Designing a minibinder against a DUF2190 family protein

The surface this binder covers belongs to a DUF2190 family protein from an unclassified Caudoviricetes virus. It consists of strands and neighboring loops, where tyrosine, proline and isoleucine side chains lie among hydroxyls and exposed backbone groups. The binder has 65 residues and meets this surface mainly with two helices.

Target sequence: MAKNLVYPRAEHISVPSPADVKSGDPVVVGTNDAGYAGVAIIDAANSYPVTLDLVGSWLIPVKEKVNAGQRVNVGTDGKLTTGAGKKWGVALEGSAAPGADAHVKPLGAF

Starting binder sequence: GEEYGEEPSEYSYETLAMLEKASRKIAEAYGIKKPNIVLKLLRFMRRNYRGLTAESVREFLRPFL

In silico complex, binder last:
């Protein structure tokens, strides 16, 4: 049996946080072109451990109204936008209005 | 080093949050300020949650003190 498993199924992983983050925040670790995306399940300071959910779906505000399948990114303000930012995930359903909670899912690794 | 227990495949959200908070408090109590050591402690606690004791934590941390 392999002895090098760390997180079975990697649904929730603990990694160095790339920023100061709050529970429920969308988080990208890496660059726009190569990284992974999840949601912080607890507050964490920059460089200290954060536990990220990589697989669930979440209600998170998006600046714009979104449609099912639409890509969303993390902007420089740490919020979800359909505009420029780090790749993060997709809307699973349409949202009610700009700024409303959207049902979203992180990409995981990209 | 890190051959205690195996991470269970399912933790509740509440348990994960508790373990993360506990790892920070334990690191503070031992004067551990390096983020990479706090991460190692958290990983140890997640893998060994069901058998955690003050002694097992102390033994894990010994090389870093």
């Amino acid at each position: 049996m392999a002895k090098n498993l760390v997180y079975p199924r990697a649904e929730h992983i603990s990694v160095p946080s790339p920023a100061d983050v709050k529970s429920g925040d969308p988080v990208v670790v890496g660059t726009n072109d190569a990284g992974y995306a999840g949601v912080a399940i607890i507050d964490a300071a920059n460089s200290y451990p954060v536990t990220l959910d990589l697989v669930g779906s979440w209600l998170i505000p998006v600046k714009e109204k979104v449609n099912a399948g639409q890509r969303v990114n993390v902007g420089t303000d740490g919020k979800l936008t359909t505009g420029a930012g780090k790749k993060w995930g997709v809307a699973l359903e349409g949202s009610a209005a700009p700024g409303a909670d959207a049902h979203v899912k992180p990409l995981g690794a990209f | 080093g890190e051959e205690y227990g195996e991470e269970p495949s399912e933790y509740s959200y509440e348990t994960l949050a508790m373990l993360e908070k506990a790892s920070r408090k334990i690191a503070e109590a031992y004067g551990i300020k390096k983020p990479n050591i706090v991460l190692k402690l958290l990983r140890f606690m997640r893998r060994n949650y069901r058998g955690l004791t003050a002694e097992s934590v102390r033994e894990f941390l010994r090389p870093f003190l």

All structures and binding effects described here are predicted by computation, and none is measured in a laboratory. Substitutions are always in the binder, and each variant is compared with the baseline, the best design up to that point.

1. L39->A is predicted to destabilize the complex. In the binder's second helix, L39 rests against target S14, V15, P16 and P49. Alanine is probably too short to reach across this patch, and the variant has no reliably modelled binding position.

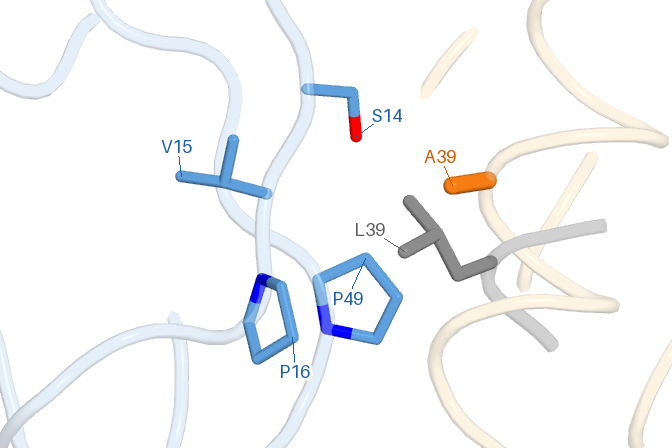
L39->A, with the old side chain in gray, the new one in orange, and target S14, V15, P16 and P49 in blue. Only one of the repeated predictions is pictured each time, with dashes for its possible hydrogen bonds; some don't hold up in repeat predictions, and the text doesn't count them.

2. E20->Q is predicted to stabilize the complex greatly. Glutamine keeps this first-helix position's packing against target I42 and V50 and its hydrogen bonds to T51, and adds bonds to the target backbone at D43 and P49. Unlike glutamate, an amide can donate hydrogen bonds to backbone carbonyls, which likely explains the gain. Nearby, binder R24 trades its bond to target D43 for packing against Y48. This variant becomes the baseline.

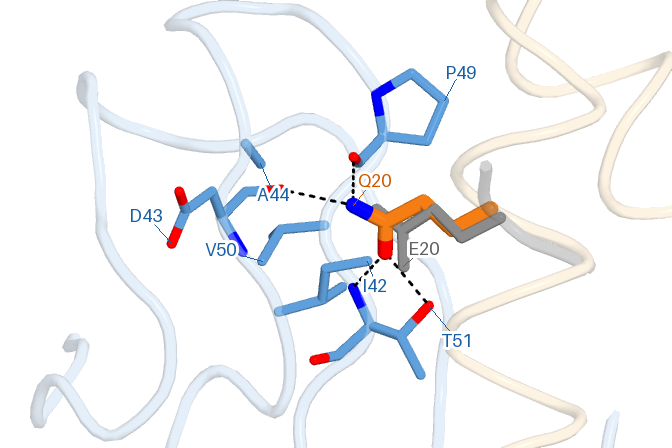
E20->Q among target I42, D43, P49, V50 and T51.

3. With E7->D, the prediction is a large destabilization. Binder E7 lies in a loop and only grazes target V6, Y7 and P8. Aspartate keeps the charge and is one carbon shorter, yet the variant cannot be placed with confidence. Such light contacts do not explain the loss.

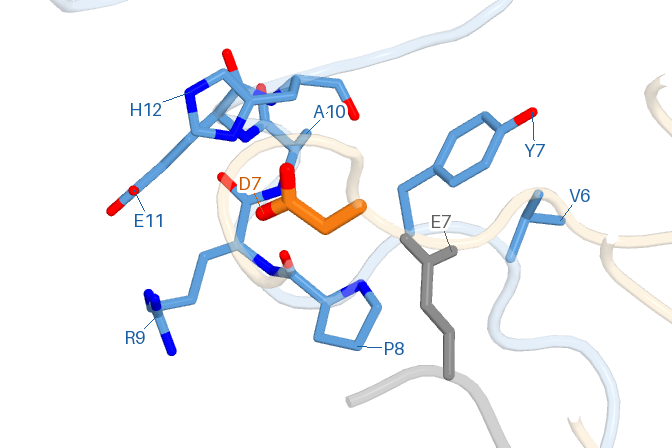
E7->D laid onto the earlier design's pose, near target V6, Y7, P8 and R9.

4. R43->D is predicted to destabilize the complex strongly. The second-helix arginine only brushes target V6 and Y7, whereas aspartate forms a hydrogen bond to Y7. Reversing the charge may cost more than the added bond returns.

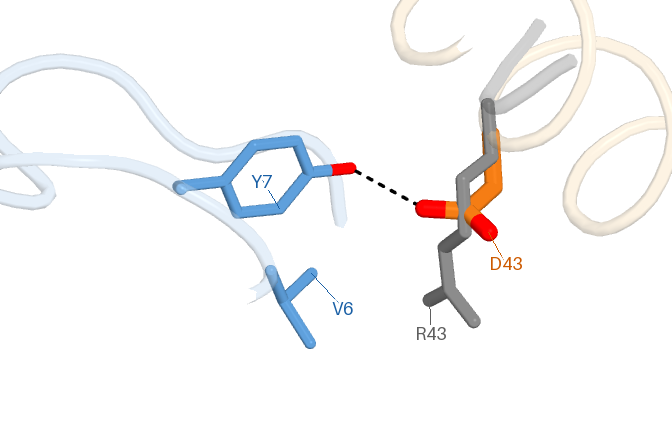
R43->D beside target V6 and Y7.

5. A large destabilization is predicted for K33->A. This binder loop residue bonds to target Y48 through its backbone, which alanine could also do, but no dependable pose emerges. The lysine may matter indirectly, through its charge or the shape of the loop.

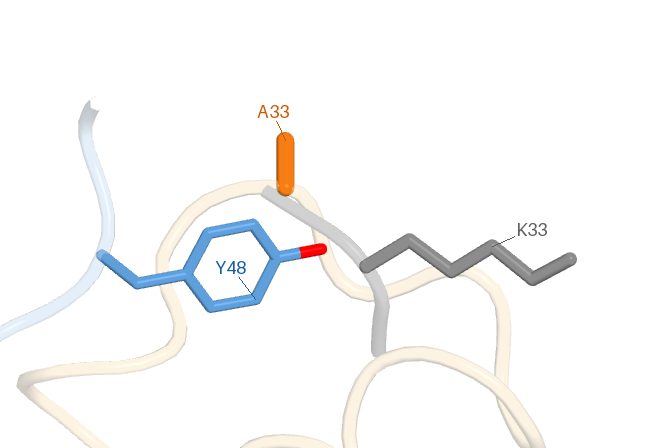
K33->A beside target Y48.

6. Together, E3->R, Y13->Q and Q20->M are predicted to destabilize the complex severely. Binder E3, in a loop, has no lasting target contact, while Y13 in the first helix leans on target I41. Methionine cannot reproduce the hydrogen bonds of Q20 to target D43, P49 and T51. That is a plausible cause, but the pose is uncertain and the three effects cannot be separated.

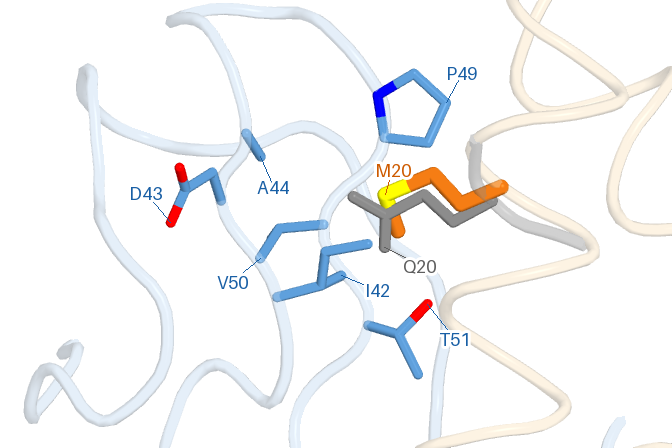
Q20->M laid onto the earlier design's pose, with target I42, D43, P49 and T51.

7. The combination of E7->D, L16->M and L39->F is predicted to destabilize the complex. Binder D7 makes no steady contact, and F39 touches the same residues as leucine did. In the first helix, M16 keeps target H12 but exchanges I41 for Y7, I13 and T51. Elsewhere, binder A17 and L42 lose some packing and R46 loses its bond to the target H12 backbone, suggesting that the new fit comes at the expense of existing contacts.

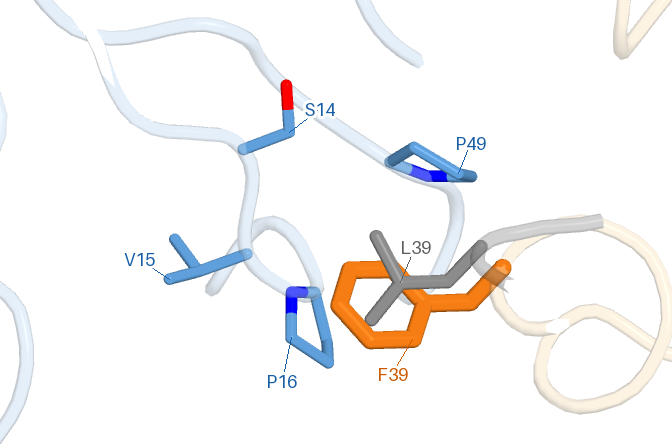
L39->F against target S14, V15, P16 and P49.

8. L42->I brings a large predicted destabilization. From the second helix, leucine nestles against target S14 and P49, while the isoleucine variant finds no reliable pose. The two residues are the same size, so shape is the likely issue: isoleucine branches closer to the backbone and suits a helix less well.

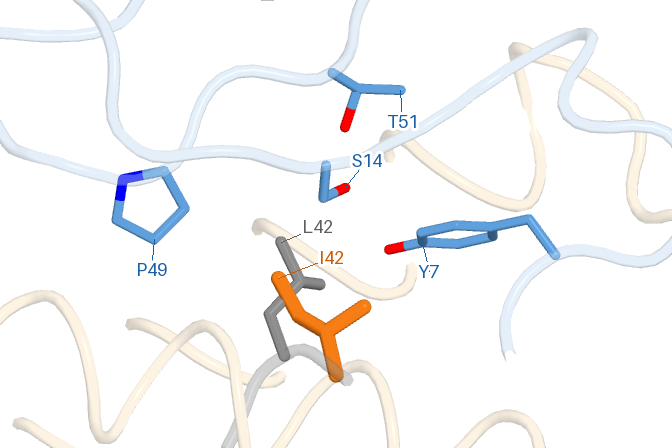
L42->I with target Y7, S14, P49 and T51.

9. E10->R, Y13->F and L39->T are jointly predicted to destabilize the complex greatly. The first puts a positive charge on a binder loop near target R9, the second removes a hydroxyl beside target I41, and the third shortens the side chain facing target P16 and P49. Repulsion or lost packing could contribute, but no trustworthy pose is available to check either.

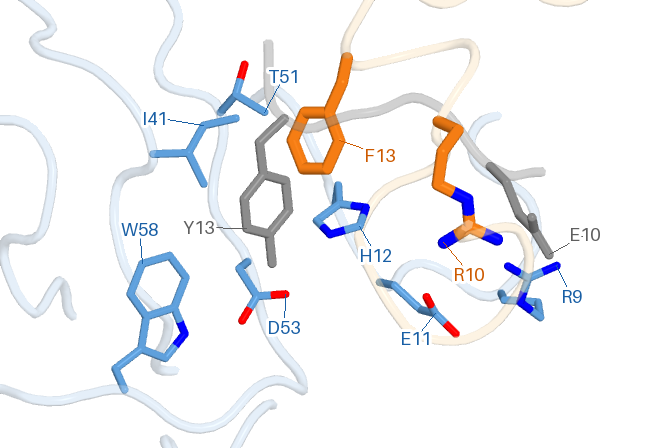
Y13->F and E10->R laid onto the earlier design's pose, near target R9, E11, H12, I41 and W58.

10. For Q20->E, K33->L and L39->A, the prediction is severe destabilization. The variant gives up the amide that bonds to the target backbone at D43 and P49, alters the loop beside target Y48, and trims the side chain against target P16. Its binding position is unresolved. The result agrees with the earlier single comparisons, which disfavor both E20 and A39.

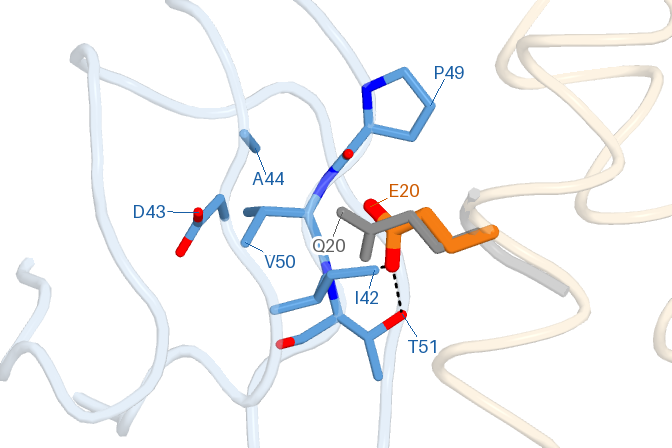
Q20->E among target I42, D43, P49, V50 and T51.

11. R47->E is predicted to destabilize the complex. Arginine reaches from the second helix to form a hydrogen bond with the backbone of target L5, whereas glutamate only skims L5 and V6. Losing a long hydrogen bond donor is a reasonable explanation.

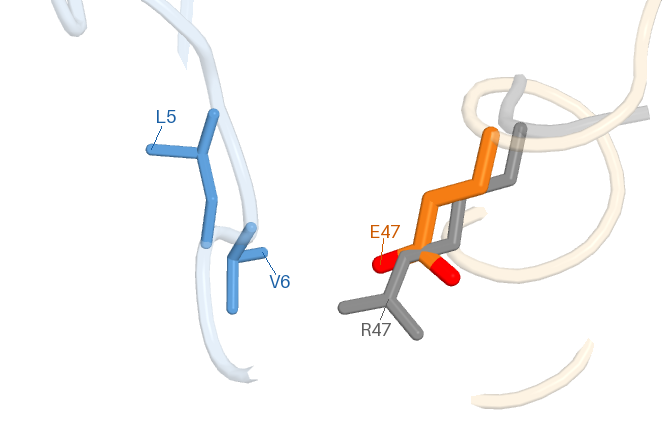
R47->E beside target L5 and V6.

12. R24->Y is predicted to stabilize the complex. In the baseline, this first-helix arginine lies against target Y48. Tyrosine keeps that contact, adds packing against target P49, and forms hydrogen bonds to the target backbone at A45 and P49. A flat ring tipped with a hydroxyl seems to suit this mix of rings and exposed backbone. Y24 joins Q20 in the baseline.

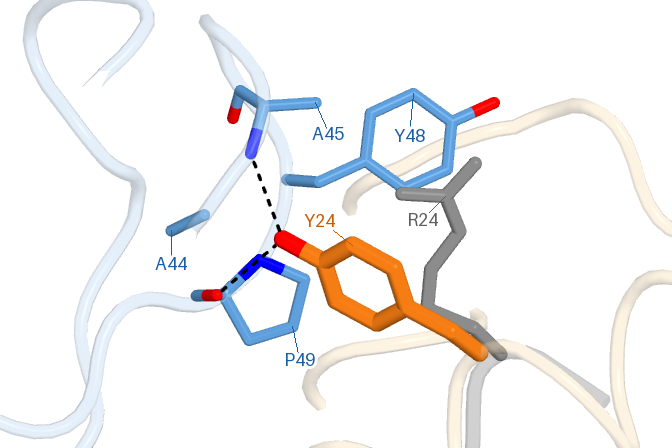
R24->Y with target A44, A45, Y48 and P49.

13. P8->S leaves the predicted stability essentially unchanged. The binder's loop proline makes only glancing contact with the target's own P8. Serine has no steady contact, and binder E7 also loses its packing against target P8, suggesting that these contacts contribute little. The baseline keeps proline.

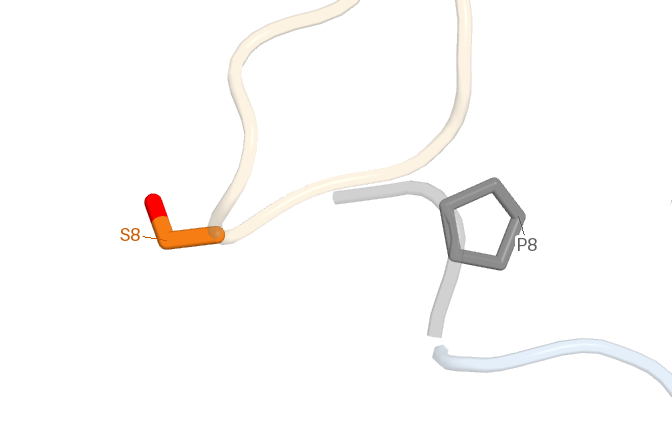
P8->S with the old binder laid onto the new pose and no target residue close enough to draw.

14. E6->P is predicted to destabilize the complex strongly. Binder E6 sits in a loop without persistent target contact, and the variant cannot be positioned reliably. Proline restricts the backbone, but the contacts offer no explanation for the result.

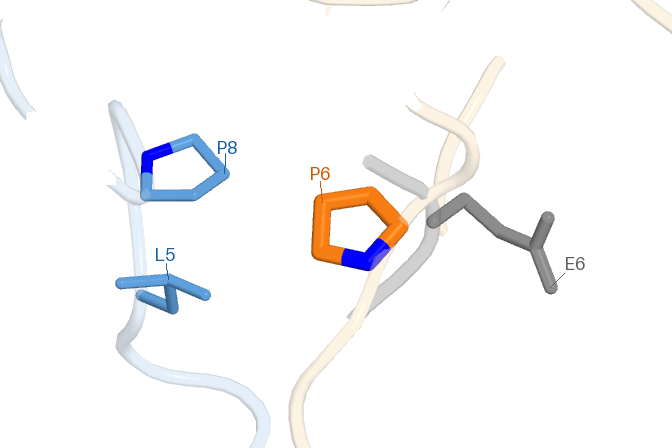
E6->P near target L5 and P8.

15. Combining E6->P, K33->E and L39->N is predicted to destabilize the complex. Binder P6 has no steady contact, and E33 loses the backbone hydrogen bond to target Y48. N39 lets go of target S14 and V15, keeps P16 and P49, and bonds to the S47 backbone. The loss is smaller than with E6->P alone, so the other substitutions appear to compensate in part. None is kept from this variant.

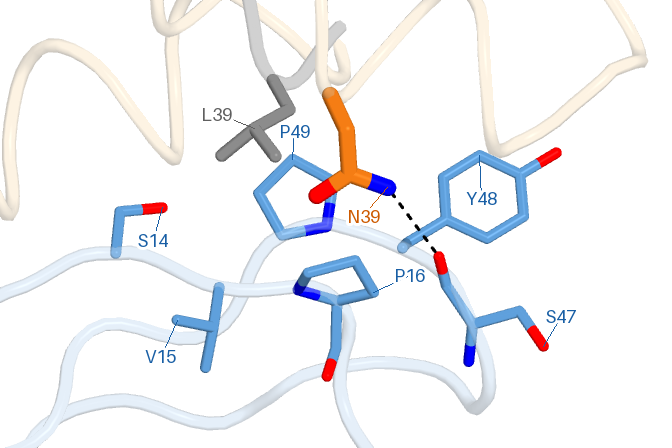
L39->N with target S14, V15, P16, S47 and P49.

16. Y13->Q, Y24->Q and R47->Q give a large predicted destabilization. In the baseline, binder Y13 lies against target I41 and W58, binder Y24 covers target Y48 and P49, and binder R47 just reaches target L5. Removing two aromatic rings probably sacrifices packing, although the pose is uncertain and no single substitution can be blamed.

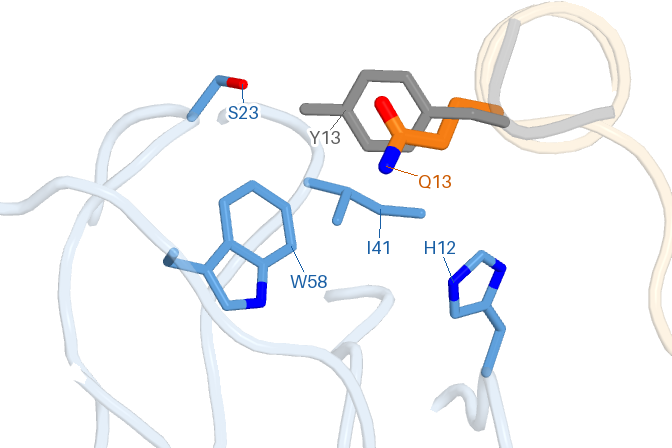
Y13->Q among target H12, S23, I41 and W58.

17. Together, Y13->M, N36->A and L39->N are predicted to stabilize the complex. Flexible, nonpolar M13 retains target I41 and W58 and adds H12. Binder position 36 has no steady contact before or after, though alanine may favor the second helix. N39 again pairs packing against target P16 and P49 with a bond to the S47 backbone, which may repay the contacts leucine had. The gain belongs to the set, and all three enter the baseline.

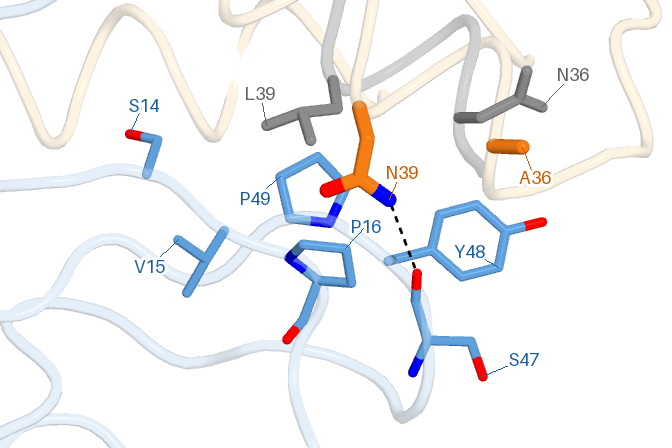
L39->N and N36->A with target P16, S47, Y48 and P49.

18. With Q20->H, predicted stability stays about the same. Histidine occupies the same site and keeps hydrogen bonds to target T51 and the D43 backbone, but not to the backbone of P49 or T51. Binder M13 also loses contact with target H12 and W58. The ring's added packing against target T51 may offset these losses. The baseline retains glutamine.

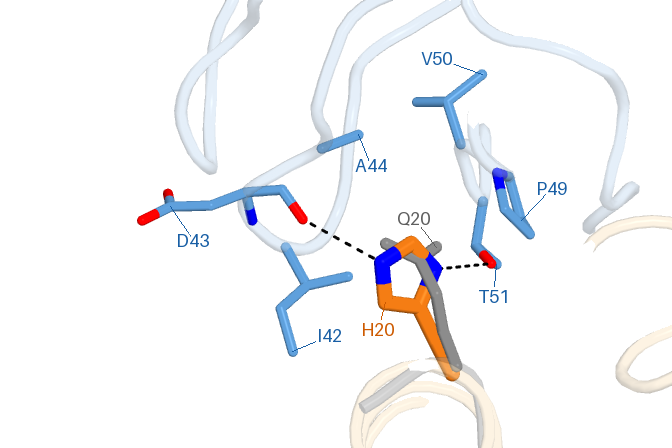
Q20->H among target I42, D43, P49, V50 and T51.

19. R43->H is predicted to destabilize the complex. Arginine rests on target V6 in this baseline, while the shorter histidine makes no lasting contact. Binder R46 also gains a bond to the target V6 backbone but loses those to H12 and S14, so part of the cost may come from disturbing this neighbor.

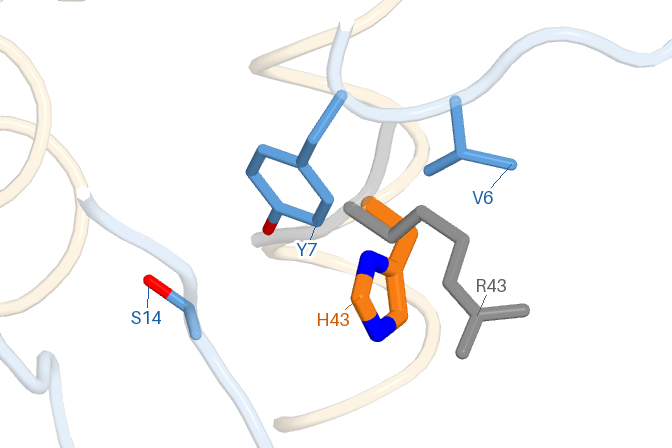
R43->H with target V6, Y7 and S14.

The best design is variant 17, which carries Y13->M, E20->Q, R24->Y, N36->A and L39->N. Its complex is predicted to be far more stable than the starting one, and its interface is modelled with confidence.

Final binder sequence: GEEYGEEPSEYSMETLAMLQKASYKIAEAYGIKKPAIVNKLLRFMRRNYRGLTAESVREFLRPFL

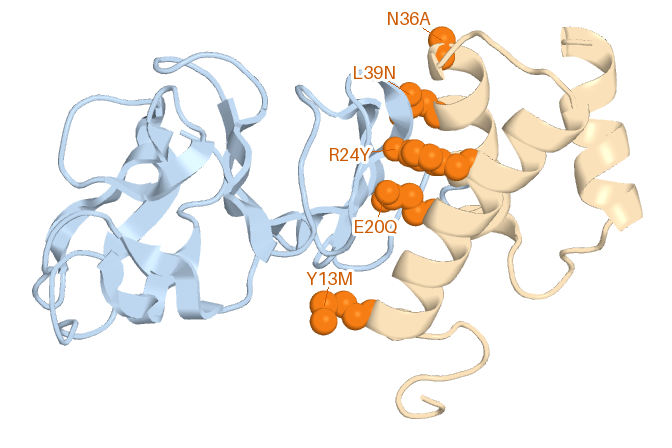
The final complex, with the target in pale blue, the binder in pale orange, and side chains that differ from the start as orange spheres.

Against this target, the predictions favor side chains that pack while also forming hydrogen bonds to exposed backbone. On the binder's first helix, the clearest preference is for a neutral donor at position 20, glutamine or histidine, facing target D43, P49 and T51. Tyrosine is favored at position 24, against target Y48 and P49. Methionine at position 13, against target I41 and W58, is supported only as part of a combination.

On the second helix, the predictions favor leucine at position 42 and arginines at 43 and 47, beside target L5 and V6. Binder R46 bonds to target H12 and S14, though no variant tests its replacement. Position 39 appears to need enough reach to meet target P16 and P49, as leucine does, or asparagine in the final combination.

The predictions argue against acidic residues at binder positions 20, 43 and 47, histidine at 43, alanine at 33 or 39, and isoleucine at 42. They also favor leaving binder E6 and E7 alone, even though these loop residues make little contact with the target.